The target is a bacterial cupin with the sequence: MELNNMNMKVFNELSDIKEVEIMPGLHAKILHSKNQTIVFWRIEEGADLPAHSHPHEQISIINSGDFKLRIGNKERVLSTGSIAIIPSNVEHEAKALTYCEITDVFNPCREDLKYSENEG

The starting binder is a nanobody with the sequence: QVQLQESGGGLVQAGGSLRLSCAASGSTVGKNIVTWYRQAPGKQREWVATMLIEGMAFYASSVEGRFTLSRDNAKNTVYLQMNSLKPEDTAVYYCNLNTVTDEYWGQGTQVTVSS

Computed backbone of the complex, before any changes:
């Protein structure tokens, strides 16, 4: 199978990805592959992510800033270079204690974040 | 051309309910992120609620428990059910739709809650 016959763009640039404010202070650039979703977060100081869960396993990589994260019964302030694994269906919530840049990876693909392509 | 049309606003007494509608054409509400904002006179536009594709919804703390998002994919419409309305909910309510490339806004619908 040749890559140009797949419904997937294999090379991407962050500068080409539109940023959307999902909730106040939570700005996301969202990229999907077939089986995974990656979100590049720009998070304003003080922004809250309310408690929630999803079936997708999540890895959170703290690129910069101080980010308080609760995963189930465990809570920790994470900083640059910290990596968290959030298992499927485990409740989590968070608060940015400073401005944060965070990369989240989800498996399987988060269809609830997948934009339609407006091709006629 | 993507277009959004809000409807369902009006005058209501405190404690009452309204259901706002955001009907889309040129784009599919079920495949994009739909957000409600509101703006009272002299105030900044305030985020109200966001519906993600295929289900999860988030609400501003000021409306959580009183407002509920829902979607009818067959009518390509998102609804904001507003219960237990308060005078401070008085504002123009705007529907916003984000696609992979662009952002679209409706013209707004006025909600006025009298005491």
């Amino acid at each position: 199978m040749e890559l140009n016959n797949m419904n997937m763009k294999v090379f991407n640039e962050l500068s080409d990805i539109k940023e959307v404010e999902i909730m106040p202070g939570l700005h996301a650039k969202i990229l999907h592959s077939k089986n995974q979703t990656i979100v590049f977060w720009r998070i304003e100081e003080g922004a809250d992510l309310p408690a929630h869960s999803h079936p997708h396993e999540q890895i959170s990589i703290i690129n910069s800033g101080d980010f308080k994260l609760r995963i189930g019964n465990k809570e920790r302030v994470l900083s640059t270079g910290s990596i968290a694994i959030i298992p499927s269906n485990v409740e989590h919530e968070a608060k940015a204690l400073t401005y944060c840049e965070i990369t989240d990876v989800f498996n399987p693909c988060r269809e609830d974040l997948k934009y339609s392509e407006n091709e006629g | 051309q993507v277009q959004l049309q809000e409807s369902g606003g009006g005058l209501v007494q405190a404690g009452g309910s309204l259901r706002l509608s955001c009907a889309a054409s040129g784009s599919t509400v079920g495949k994009n992120i739909v957000t409600w904002y509101r703006q009272a006179p002299g105030k900044q536009r305030e985020w109200v609620a966001t519906m993600l594709i295929e289900g999860m919804a988030f609400y501003a703390s000021s409306v959580e428990g009183r407002f509920t998002l829902s979607r009818d994919n067959a009518k390509n419409t998102v609804y904001l059910q507003m219960n237990s309305l308060k005078p401070e909910d008085t504002a123009v309510y705007y529907c916003n739709l984000n696609t992979v490339t662009d952002e679209y806004w409706g013209q707004g619908t006025q909600v006025t809650v009298s005491s």

Both chains are numbered sequentially, with no antibody numbering scheme. The site combines a largely nonpolar patch around target V20, I22, M23 and P24, a histidine-rich loop from P50 to H56, and a stretch from R110 to S116 whose short helix carries the acidic E111 and D112. At the outset, the nanobody's CDR2 lies against that helix and reaches to M23, P50 and H52. CDR1 meets target Y115 and S116, CDR3 meets K18, V20 and Y115, and framework W47 rests on M23 and P24.

All structures and binding outcomes here are computed predictions, with no affinity measurement behind them. Each mutant is built on, and compared with, the best design so far, called the template. Edits always refer to binder residues.

The CDR2 edit I53G is favored by the calculation. The isoleucine lies against target D112, L113 and K114, and glycine gives up that packing while keeping the backbone hydrogen bond to D112. Elsewhere, binder I33 gains contact with target V20, and binder K31 loses its backbone bond to target S116. The contacts do not readily explain the gain, though glycine may let the loop settle more comfortably against the helix. This mutant becomes the template.

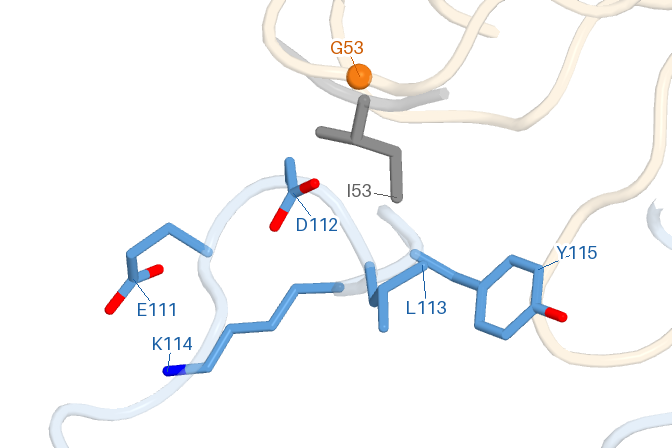
I53G beside target D112, L113 and K114, with the old side chain in gray, the new one in orange and target residues in blue. Dashes in these pictures mark polar contacts in a single prediction; a bond that most other predictions lack is treated as absent in the text.

E54L is expected to reduce affinity. The glutamate sits close to the like charge of target D112, and leucine removes that apparent repulsion while packing on E111 and D112. Binder K31 recovers its bond to target S116, but binder I33 loses target V20 and binder V100 loses target E117. A nonpolar group may be a poor neighbor for two carboxylates, or the losses elsewhere may outweigh the relief. The template keeps E54.

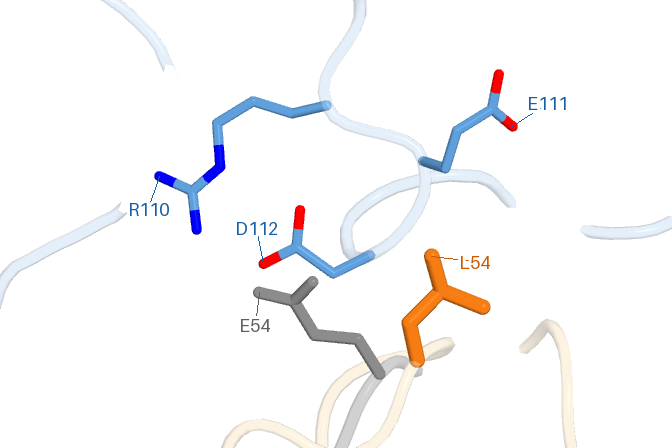
E54L near target R110, E111 and D112.

F58N+T99Y is predicted to be severely damaging, and no reliable binding pose emerges. In the template, the ring of binder F58 covers target M23, P50 and H52, while the backbone of binder T99 bonds to target K18. Asparagine is a small, polar substitute on that mostly nonpolar surface, and tyrosine adds considerable bulk to CDR3. Either edit could be responsible.

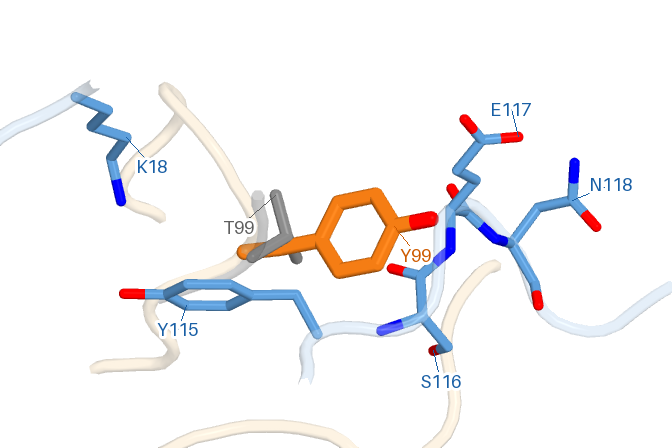
T99Y laid onto the template's pose, with target K18 and Y115 to N118.

The calculation strongly disfavors L52S+E103W, which also cannot be placed with confidence. Binder L52 packs against target L113, whereas binder E103 only grazes target K18. Losing a leucine-to-leucine contact is the more obvious cost, but the new tryptophan in CDR3 cannot be cleared of blame.

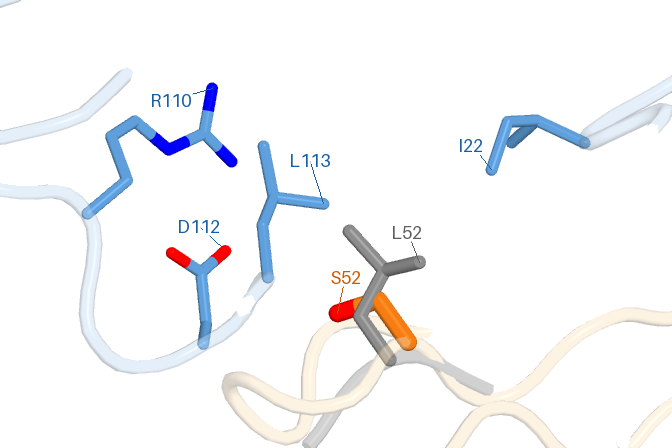
L52S laid onto the template's pose, among target I22, R110, D112 and L113.

M56K+V100K is predicted to be tolerated, with no clear gain, so the template stands. Binder M56 only brushes the histidine-rich loop and target R110, and lysine there brings a like charge near that arginine. At binder position 100, lysine keeps the valine's contact with target Y115 but loses the one with E117. No salt bridge appears despite the nearby glutamate.

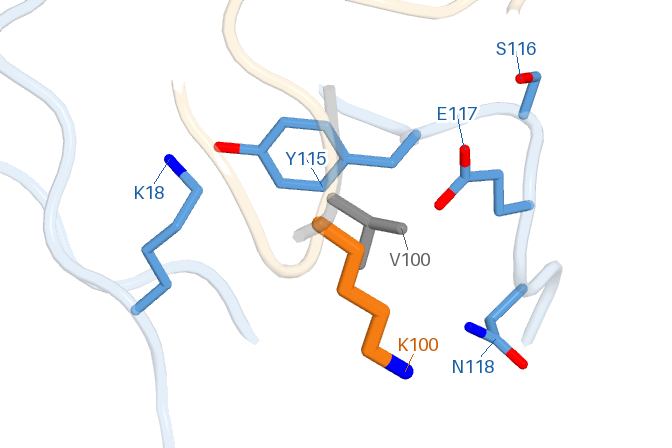
V100K near target K18, Y115, S116 and E117.

K31E leaves predicted binding essentially unchanged and is not adopted. The CDR1 lysine makes only glancing contact with target K114, Y115 and S116, and the glutamate forms a hydrogen bond to S116. That even a charge reversal matters so little suggests a peripheral position, where water competes well for any new hydrogen bond.

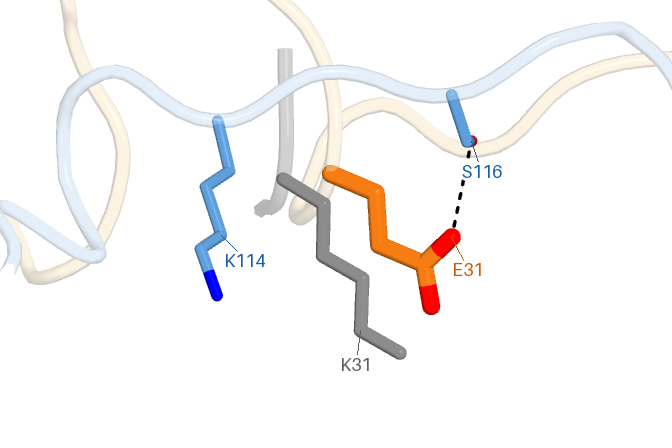
K31E beside target K114 and S116.

E54L+M56L+V100I is predicted to weaken binding. Binder L54 again lies on target E111 and D112, L56 remains as loosely engaged as the methionine, and I100 holds target Y115 but not E117. The added hydrophobicity thus finds little new nonpolar surface. The result resembles that of E54L alone, with no sign of rescue by the other edits.

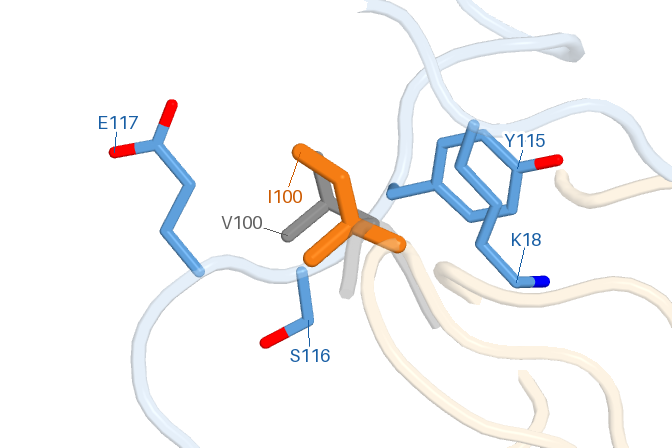
V100I near target K18, Y115, S116 and E117.

A large loss of affinity is expected for F58D+D102N, for which the model finds no dependable pose. Aspartate puts a charge where the binder's phenyl ring covered target M23, P50 and H52. D102N is more conservative, and the template's bond from that position to target K18 uses the backbone. Suspicion falls on F58D, although it is not tested alone.

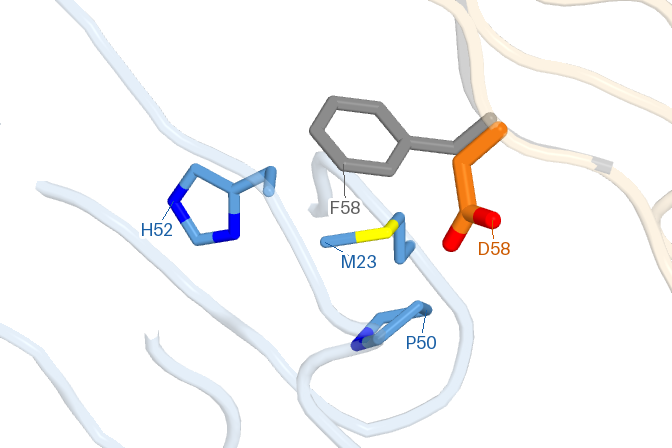
F58D with target M23, P50 and H52.

The calculation is about neutral toward T28N+E54L+V100S, and the template is retained. Binder position 28 merely trades a faint contact with target E119 for one with S116. Binder L54 packs on target E111 and D112 as before, binder K31 regains its backbone bond to S116, and the small S100 still reaches target Y115. The cost of E54L therefore seems to depend on context, though the contacts do not show what offsets it here.

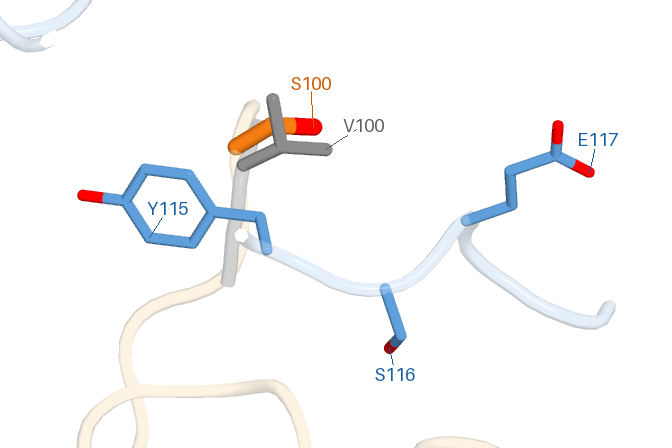
V100S beside target Y115, S116 and E117.

L52T+G53R+T99Y is heavily disfavored by the calculation and yields no trustworthy complex. Threonine shortens the binder side chain that meets target L113, arginine fills the position where glycine was favored, and tyrosine again enlarges position 99. The effects cannot be separated, but a small polar residue at 52 and tyrosine at 99 have each now appeared in two mutants that lose the pose.

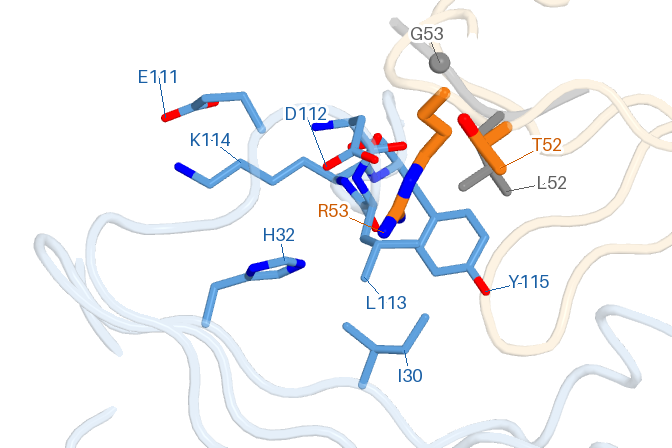
L52T+G53R laid onto the template's pose, with target I30, H32 and E111 to Y115.

G55F+T99L+V100A is expected to enhance affinity greatly. Binder G55 has no stable contact, whereas phenylalanine packs on target H54, P55, H56 and D112. Histidine and proline rings are good partners for an aromatic face, which makes this the likeliest source of the gain, although no mutant isolates it. Binder L99 keeps the backbone bond to target K18, and A100 still touches Y115.

The pose also shifts. Binder I33 and T50 now pack on target I22, the backbone of binder E54 bonds to target D112, and binder N98 loses its hydrogen bond to target K18. All three edits enter the template.

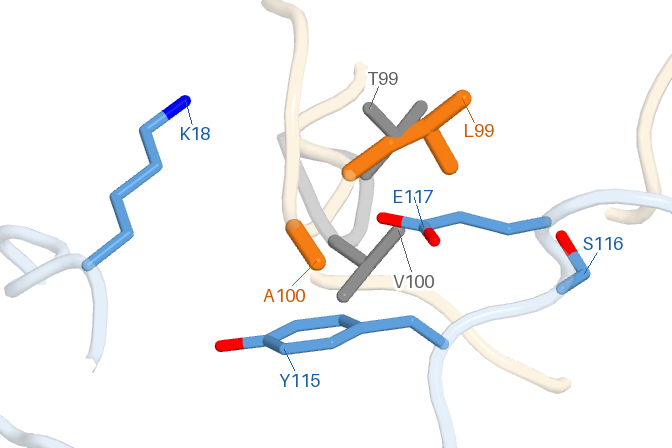
V100A+T99L near target K18, Y115, S116 and E117.

For K31E+E54W the prediction is severe damage, with no well-defined pose. Binder K31 is still only loosely engaged, and K31E alone was tolerated on the previous template. Binder E54, by contrast, both packs on target D112 and bonds to it through the backbone. A bulky indole may disturb that close fit, though the glutamate at 31 could also be less welcome in the shifted pose, near target E111 and D112.

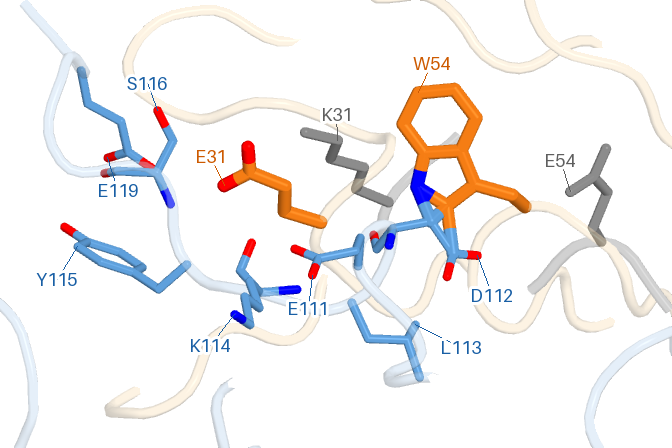
K31E+E54W laid onto the template's pose, with target E111 to S116 and E119.

T35W+D102Y is predicted to weaken binding sharply. Binder T35 scarcely reaches target I22, while tryptophan packs on E21 and I22 and bonds to the I22 backbone. Binder Y102 makes no lasting contact, where the aspartate brushed target K18. Meanwhile, binder M56 loses target P50, and binder F58 loses target I22 and L26 while picking up L49. The tryptophan may act as a wedge, making its own contacts at the expense of those of CDR2.

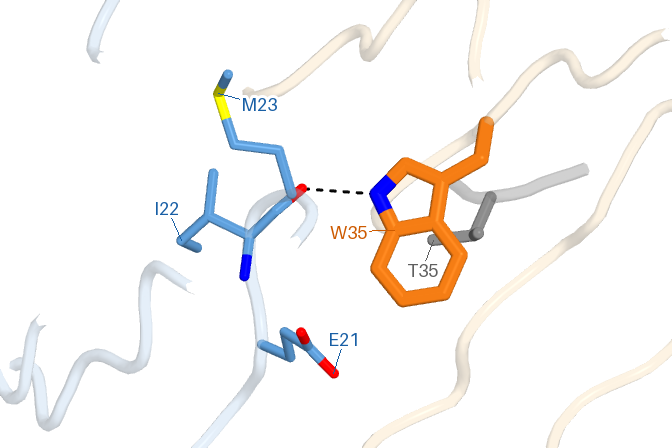
T35W against target E21, I22 and M23.

L52F+N98G is predicted to be advantageous. In the template, binder L52 touches target I22 and L113, and phenylalanine keeps both while extending to I30 and W41. These side chains form a hydrophobic pocket that the larger ring appears to fill more completely. Binder G98 gives up the asparagine's contact with target V20, but neighboring L99 takes it over. The benefit may come from either edit or both, and the pair is carried into the template.

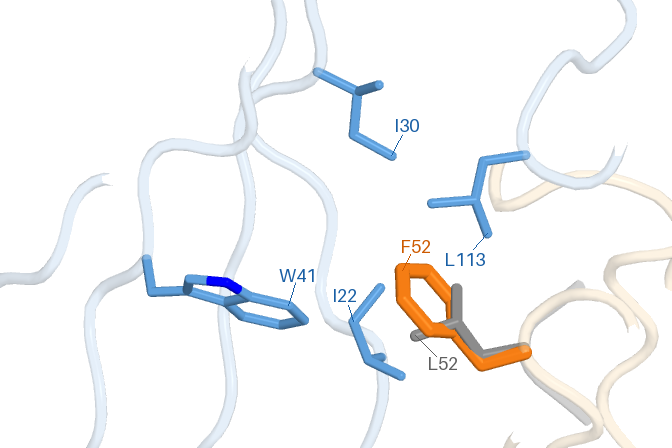
L52F among target I22, I30, W41 and L113.

The calculation weighs heavily against T50Y+F58M+L99F. Binder T50 packs on target I22 and bonds to its backbone, and tyrosine abandons both interactions for M23 and P24. Binder M58 retains only target M23, losing the ring's contacts with I22, L26 and P50. Binder F99 keeps target V20 and adds Y115 and S116.

The pose moves, and binder W47 comes off target M23. New contacts from binder S27 to target N118, K31 to S116 and F52 to Y115 do not compensate, which suggests that these matter less than the grip around target I22 and M23.

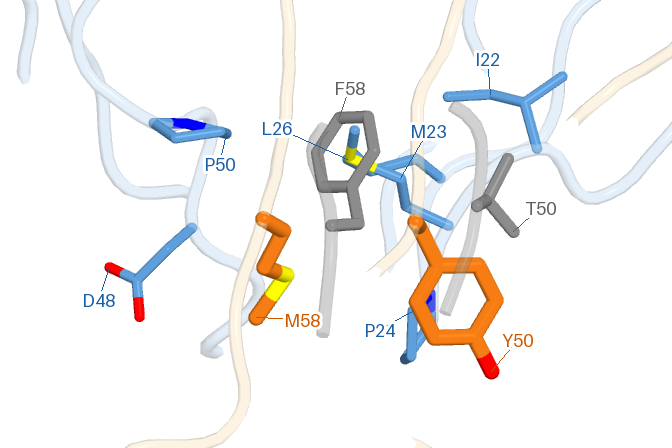
F58M+T50Y with target I22, M23, P24, L26 and P50.

K31E+N32S+M56L is expected to reduce affinity drastically, and its pose is unresolved. Binder K31 has no steady partner in the template, but N32 packs on target D112, and M56 now lies along target L49, P50 and H52. Serine shortens the reach of position 32, and branched leucine may not follow the surface as flexible methionine does. Which edit matters most is unknown.

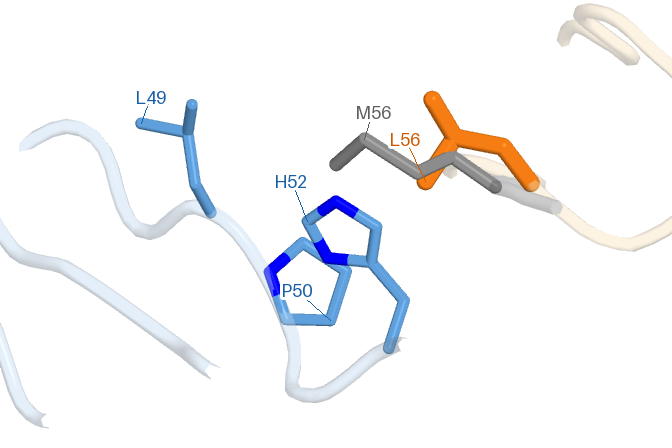
M56L laid onto the template's pose, with target L49, P50 and H52.

The best design carries L52F+I53G+G55F+N98G+T99L+V100A. It has a confidently modelled interface and is predicted to bind far better than the starting nanobody. Its sequence is: QVQLQESGGGLVQAGGSLRLSCAASGSTVGKNIVTWYRQAPGKQREWVATMFGEFMAFYASSVEGRFTLSRDNAKNTVYLQMNSLKPEDTAVYYCNLGLATDEYWGQGTQVTVSS

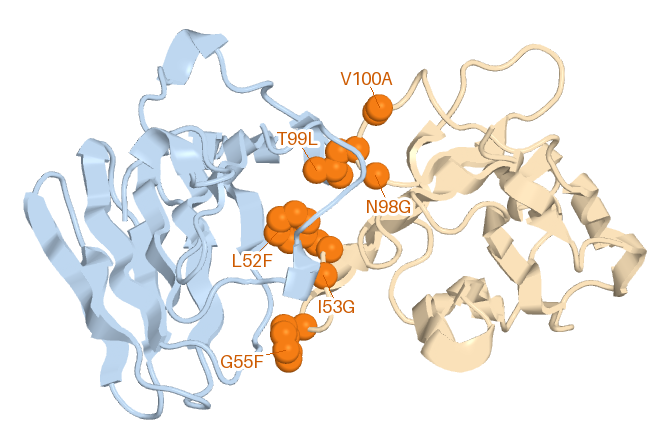
The final complex, with the target in pale blue, the binder in pale orange and the side chains that differ from the start as orange spheres.

The predictions favor an interface carried by CDR2, with aromatic rings in three places. Binder F52 fills the pocket of target I22, I30, W41 and L113, F55 lies on target H54, P55 and H56, and F58 covers target I22, M23, L26 and P50. Around them, the calculation favors a compact hydrogen-bonding threonine at binder position 50, glycine at 53, and retention of E54, whose backbone bonds to target D112. Support comes from binder M56 on target L49, P50 and H52, N32 on D112, I33 on L113 and Y115, W47 on M23 and P24, and the aliphatic L99 on V20. Binder position 100 appears to accept varied side chains, including small ones.

The patterns to avoid, inferred mostly from combined edits, are small polar residues at binder position 52, loss of the ring at 58, and bulky aromatics at 35, 50, 54 or 99. In these models, added size helps where it reaches unoccupied ring or hydrophobic surface without dislodging existing contacts, while extra hydrogen bonds at the rim bring little.